Engineer: The target is Protein FliT from Azonexus: MPTERSLQALDQQLDTLLATLEHGDWDRLPDLEPSLLQALTAARSSSDAAQRKQIEALLQKLGRAIAACTQRKEQIAPLVNALATTAQTAVKA

The starting minibinder is: MSEEEKEKLKEAIEKFIEFWNSLDDEDEDDEEGGSSTVTAFATLEFLYDYIEKNPEDFPEEIKIALKVLRIILIAKEIIKVLRRKQ

Predicted starting complex, target first:
């Protein structure tokens, strides 16, 4: 089973993910997770070397996805810190 | 929910917040991080399910935060696998 087919599927899934992130469709992210997890599992089980250009392109797309997610994470951080404060006061209830 | 379950939820939220704050600082101890990654996914699953069942208690942005964190974790794991193939 050539590794090329699994990386092509990952590439397509990353394109969909990037478009979703760029449009701010955060509610659609859970719909993409199963296919991303399948791609992770396939990548782990593959023993064949892949072409370096293909891997480099995938790494660049993954980096862009992480950057977009990190930017959103930073925007939400004040609310996450408020959650920590709420959890602390709930102990008295 | 029992008082024991409430205590576990609070601890999971505190671990989530510690994990949330540590994502930008992963360059310290990563060689043995497989166990911590599994724990992070389990914590996120528990919190996501709890927040979905109690939506009036949490801002919608917290649900987005959990979704975003899951994507970051998955993407980082894929990057690690791909880098090993180079």

Analyst: Every effect on binding here is a model's prediction, as is every structure; nothing has been measured.

Engineer: What happens with A65E, I74Q and I78S in the binder's third helix, plus Q86S at its tail?

Analyst: Predicted binding is weaker. Binder Ile78 sits against target Leu10, Leu40 and Leu62; serine leaves all three and hydrogen-bonds to target Arg44. Binder Gln74 also bonds to Arg44, giving up target Glu33 and Leu36. Binder Glu65 gains a salt bridge to target Arg72, but the polar gains probably cannot repay the lost hydrophobic packing.

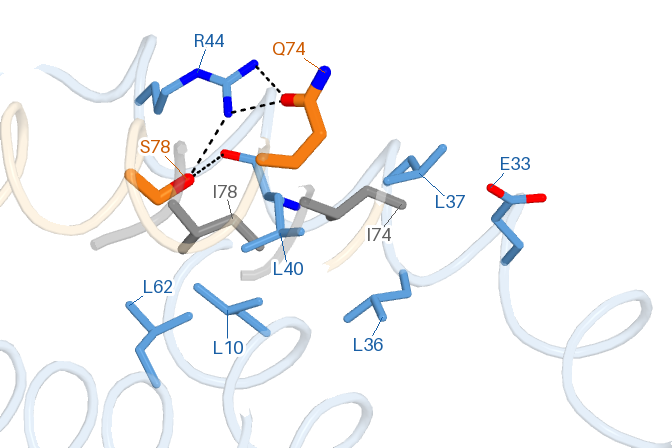
I78S and I74Q near target Leu10, Leu40, Arg44 and Leu62, with old side chains gray, new ones orange and target residues blue. Each close-up shows one of several predicted models, with close polar atoms joined by dashes; the text counts only contacts that most of the models share.

Engineer: How about W20Y in the first helix, P59H in a loop, and K67Q and I78L in the third helix?

Analyst: This variant ranks better and becomes the parent sequence. Binder Tyr20 keeps most of tryptophan's contacts and adds a hydrogen bond to the backbone of target Lys73. Binder His59 rests more fully on target Leu79, while binder Gln67 trades a salt bridge with target Asp27 for a hydrogen bond to target Glu33. Binder Leu78 touches the same three leucines as before. No single change can take the credit.

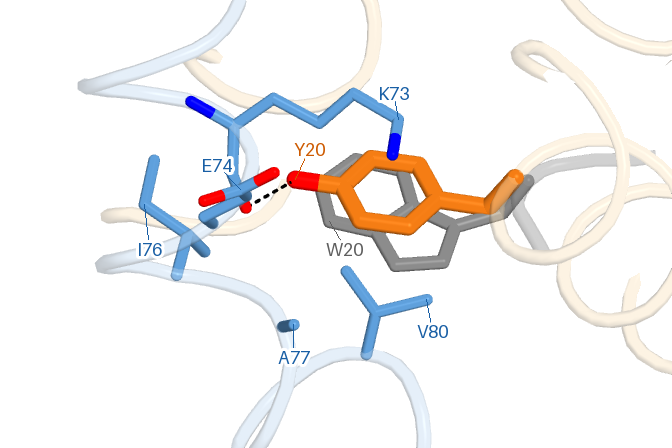
W20Y beside target Lys73, Ile76, Ala77 and Val80.

Engineer: And K10L and E14L in the first helix, with A75L and I79R in the third?

Analyst: Predicted affinity is higher, so all four carry forward. Binder Ala75 reaches only target Ile66, whereas leucine also meets target Leu17, Leu62 and Ala65, plausibly filling spare hydrophobic space. Binder Arg79 lies along target Leu59 and Ile66, presumably using its hydrocarbon stem. Binder Leu10 adds target Ala87, which binder Leu14 only grazes.

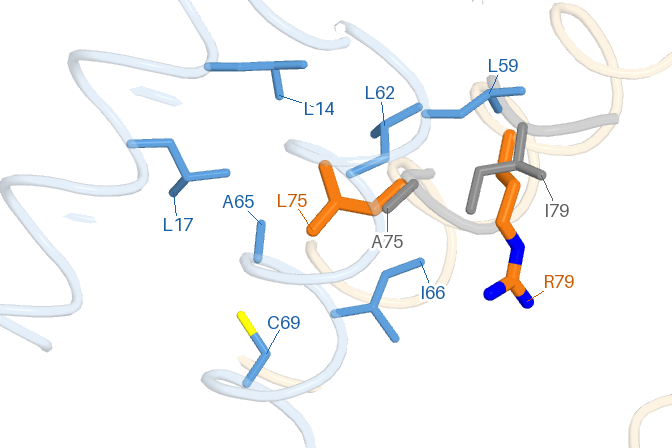
A75L and I79R among target Leu17, Leu59, Leu62, Ala65 and Ile66.

Engineer: What do N21D, Y48E, R70F and L78M do, across the three helices?

Analyst: They are predicted to destabilize the complex greatly. Binder Asp21 loses asparagine's hydrogen bond to target Asn81. Binder Phe70 cannot keep arginine's salt bridge to target Glu33, and binder Glu48 brings a like charge near that glutamate. These polar penalties may explain the drop, since binder Met78 keeps leucine's contacts and adds more.

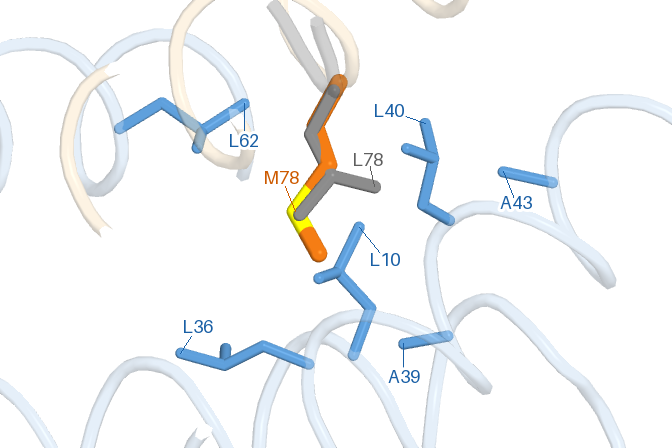
L78M among target Leu10, Leu36, Ala39, Leu40 and Leu62.

Engineer: What about L10W, I13F and D24Q in the first helix, with R70H in the third?

Analyst: This variant is far less likely to bind, by the model. Binder Trp10 finds no new partners, and binder Phe13 shifts from target Leu83 to Ala87; the bulky rings may keep the helix from seating closely. Two salt bridges also disappear: binder Gln24 leaves target Lys73, and binder His70 manages only a hydrogen bond with target Glu33.

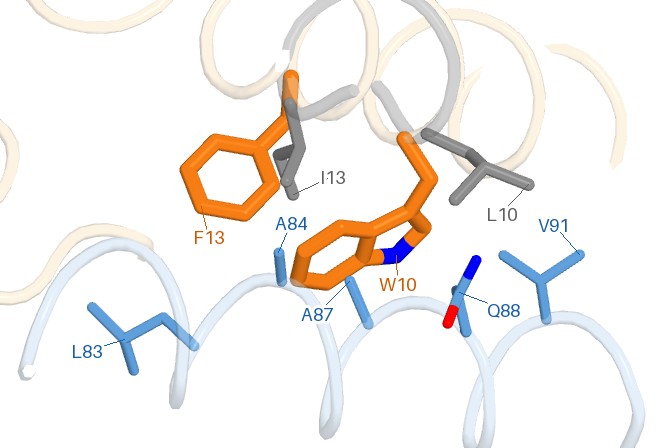
L10W and I13F near target Leu83, Ala87 and Val91.

Engineer: How does I17A in the first helix fare with I71M in the third?

Analyst: Predicted binding is stronger, making this the parent sequence. Binder Ile71 touches target Leu29 and Glu33; the longer, flexible methionine reaches target Leu17, Leu29, Leu36 and Cys69, a more hydrophobic set. Binder Ala17 gives up most of its packing, but binder Leu14 now settles against target Ala84 and Ala87. Either rearrangement could contribute.

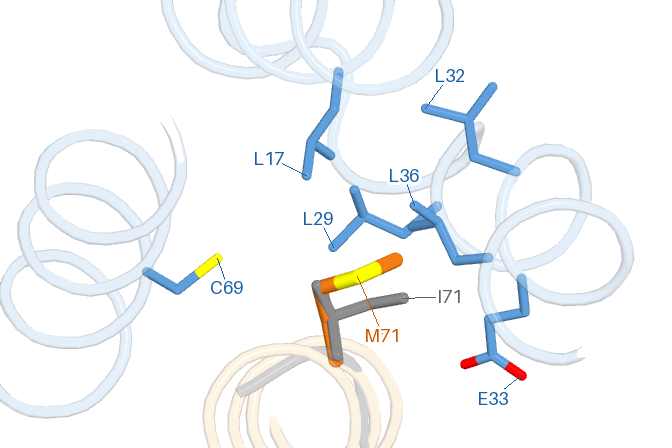
I71M among target Leu17, Leu29, Leu36 and Cys69.

Engineer: What if V68I, M71I and L78I put three isoleucines in the third helix?

Analyst: The variant ranks worse. Binder Ile68 exchanges target Trp26 for Leu29 and Arg72, binder Ile71 loses target Cys69, and binder Ile78 adds target Ala39. Branching next to the backbone may fit less well at 71 or 78, though neither change is isolated.

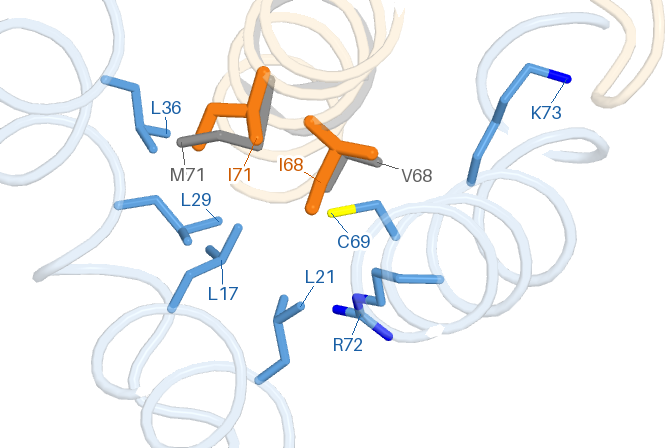
V68I and M71I near target Leu17, Leu29, Cys69 and Arg72.

Engineer: And L23V, E45D and E77Q, one in each helix?

Analyst: These are predicted to stabilize the complex, and they join the parent sequence. Binder Gln77 stays on target Leu40 and replaces a salt bridge to target Arg44 with a hydrogen bond. Binder Val23 touches target Lys73 as leucine does, and binder position 45 has no lasting contact either way. The contacts do not explain the gain.

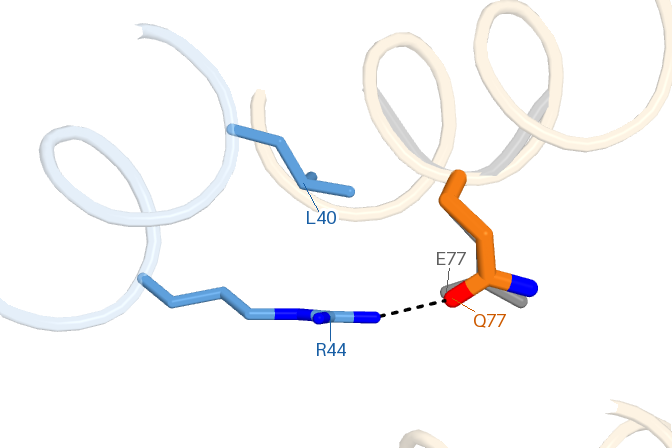
E77Q beside target Leu40 and Arg44.

Engineer: What comes of Y20S in the first helix, with I64K, A65K and L78P in the third?

Analyst: Predicted affinity is much lower, and the model cannot place the binder reliably, so any reason is inference. Serine removes the ring lying on target Lys73, Ala77 and Val80. The lysines put charge where small or hydrophobic side chains meet target Ile76, and proline probably disrupts the binder's main contact helix.

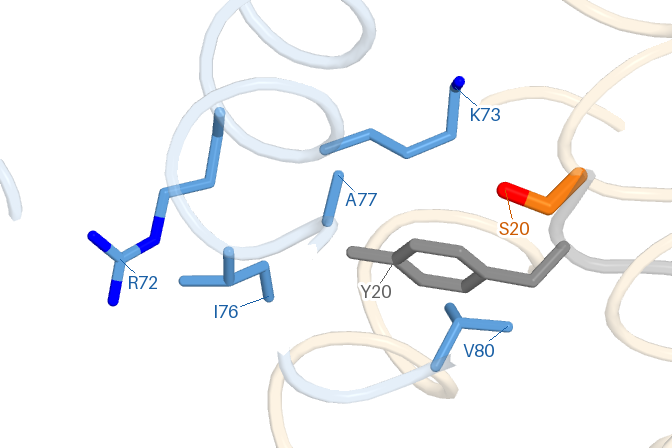
Y20S with target Lys73, Ala77 and Val80.

Engineer: How about K6R in the first helix, with V68I and R70K in the third?

Analyst: Predicted binding is essentially unchanged, so the parent sequence stays. Binder Arg6 gains a hydrogen bond to the backbone of target Ala90, to no evident benefit. Binder Ile68 keeps valine's partners, and binder Lys70 preserves the salt bridge to target Glu33.

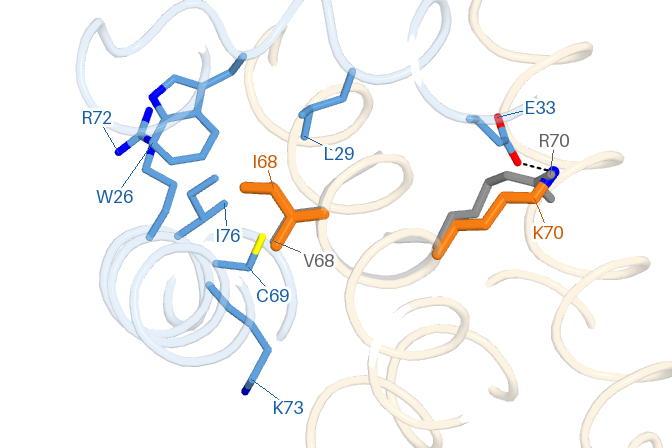
V68I and R70K near target Trp26, Glu33, Cys69 and Arg72.

Engineer: What about G33A in a loop, with R70K, I72L and Q77M in the third helix?

Analyst: The variant ranks about level and is not kept. Binder position 33 stays clear of the target, and binder Lys70 again holds the salt bridge. Binder Leu72 adds target Ile66, while binder Met77 keeps target Leu40 but loses the bond to Arg44. These differences may be minor or may cancel.

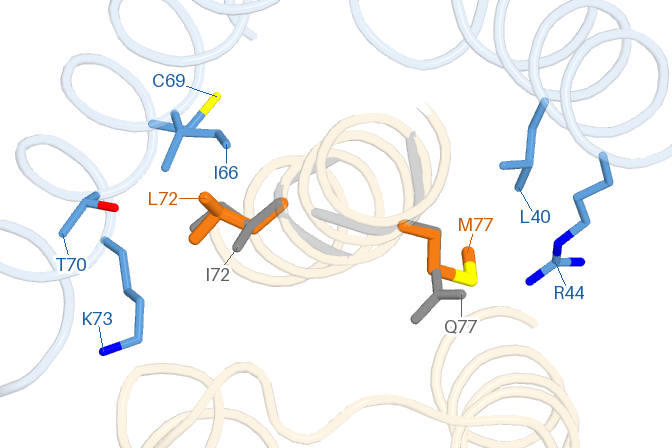
I72L and Q77M with target Leu40, Arg44, Ile66 and Cys69.

Engineer: And Y20Q and H59I, together with Q67M and V68L in the third helix?

Analyst: Predicted binding is much weaker. Binder Gln20 retains none of tyrosine's packing or hydrogen bonds, and binder Leu10 and Leu14 lose contacts too, suggesting that the ring anchors the first helix. Binder Ile59 leaves target Leu79. Binder Met67 and Leu68 add target Asp27 and Leu29, respectively, without rescuing the variant.

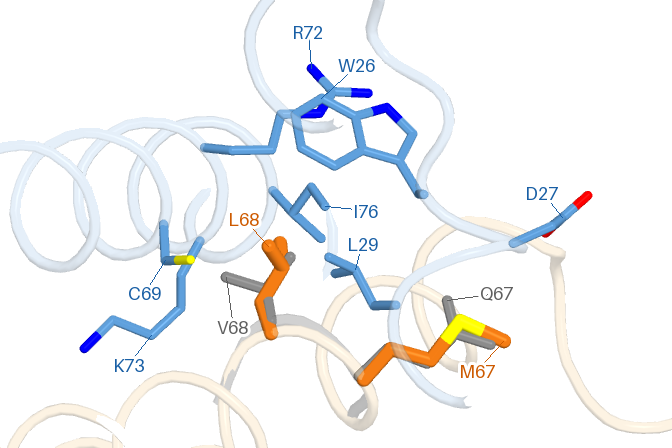
V68L and Q67M near target Trp26, Asp27, Leu29 and Cys69.

Engineer: What do K6R and K8R in the first helix do, with D29Q in a loop?

Analyst: Predicted affinity holds steady, and the parent sequence stands. Binder positions 8 and 29 have no persistent target contact before or after. Binder Arg6 again bonds to the backbone of target Ala90, perhaps too exposed to water to matter.

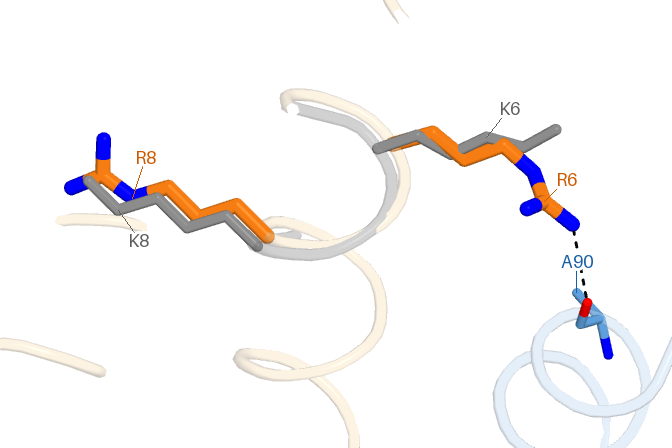
K6R and K8R with target Ala90.

Engineer: What about V68I and R70K on their own?

Analyst: The variant is about as likely to bind, by the model, and is not adopted. Binder Ile68 meets target Trp26, Cys69, Arg72 and Lys73, just as valine does. Binder Lys70 pairs with target Glu33, suggesting that either positive side chain serves. This also points toward M71I or L78I as the cost in the variant with three isoleucines.

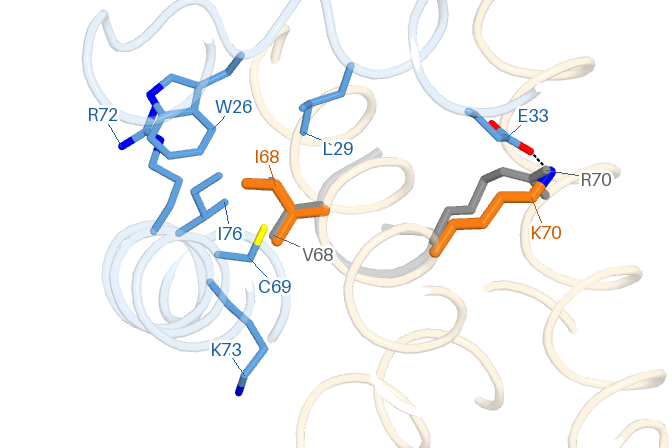
V68I and R70K beside target Trp26, Glu33, Cys69 and Lys73.

Engineer: How do L10S and I13A in the first helix fare with I74M and L82V in the third?

Analyst: They are predicted to destabilize the complex sharply. Binder Ser10 loses target Ala90 and Val91, binder Ala13 loses target Ala87, and binder Asp24's salt bridge to target Lys73 goes. Binder Met74 and Val82 keep their partners and add others, so a loosened first helix is the likelier cause.

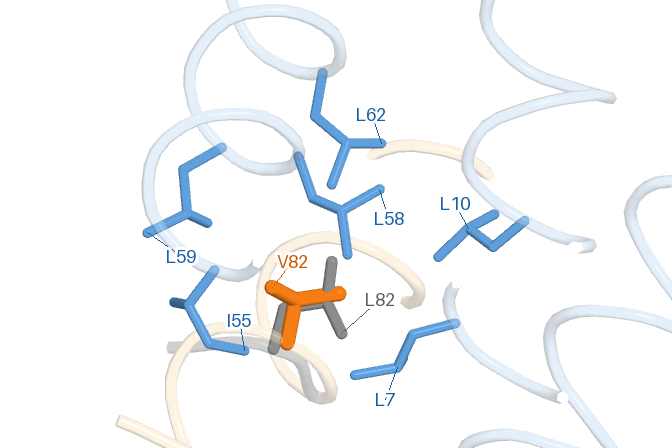
L82V among target Ile55, Leu58, Leu59 and Leu62.

Engineer: And D24E in the first helix, with I64F, I72N and L78I in the third?

Analyst: This variant ranks far worse. Binder Glu24 keeps its charge but loses the salt bridge to target Lys73, so length may matter. Binder Phe64 abandons target Trp26 and Ile76 for Asp27, a poor partner for a hydrophobic ring. Binder Asn72 trades packing on Lys73 for a hydrogen bond to target Thr70. Binder Ile78 keeps leucine's partners, making its role unclear.

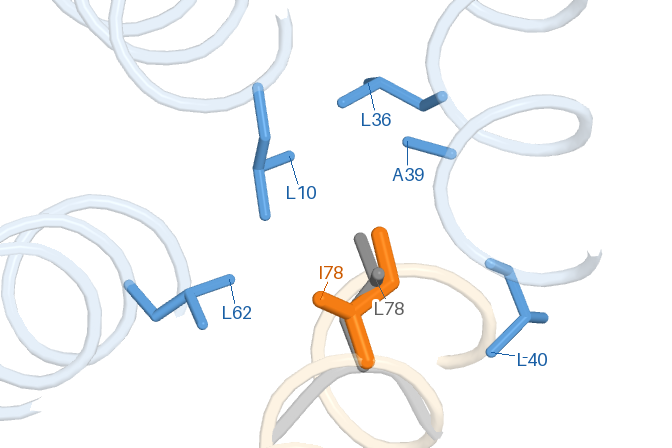
L78I among target Leu10, Leu36, Leu40 and Leu62.

Engineer: Which design ranks best overall?

Analyst: The parent sequence completed by L23V, E45D and E77Q ranks far better than the start, with a confidently predicted interface: MSEEEKEKLLEAILKFAEFYNSVDDEDEDDEEGGSSTVTAFATLDFLYDYIEKNPEDFHEEIKIALQVLRMILILKQLRKVLRRKQ

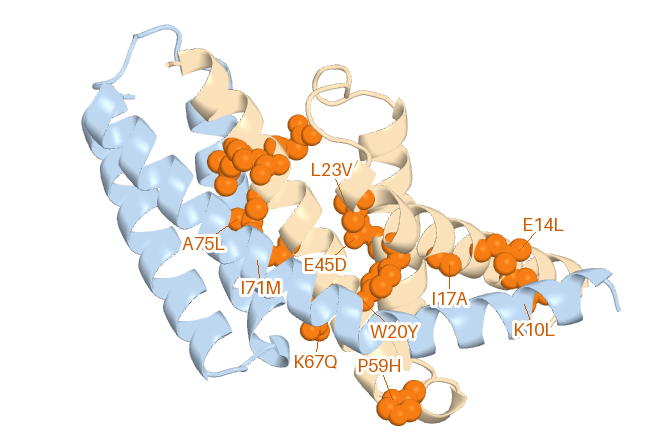
The final complex, with target pale blue, binder pale orange and side chains that differ from the start as orange spheres.

Engineer: What does this target want from a binder?

Analyst: The predictions favor a hydrophobic face on the binder's third helix: Ile64 and valine or isoleucine at 68 against target Trp26, Met71 and Leu75 reaching target Leu17, and Leu78 and Leu82 among the target's leucines. In the binder's first helix, they favor aliphatic side chains at 10, 13 and 14 along target Ala87, and an aromatic ring at 20, tyrosine in the best design.

They also favor a positive charge at binder position 70 for target Glu33, and binder Asp24 for target Lys73. Changes to avoid appear to be polar residues or proline at the hydrophobic anchors, bulky rings at binder positions 10, 13 or 64, and negative charge near target Glu33. Because the changes come in groups, these preferences are inferred from combinations.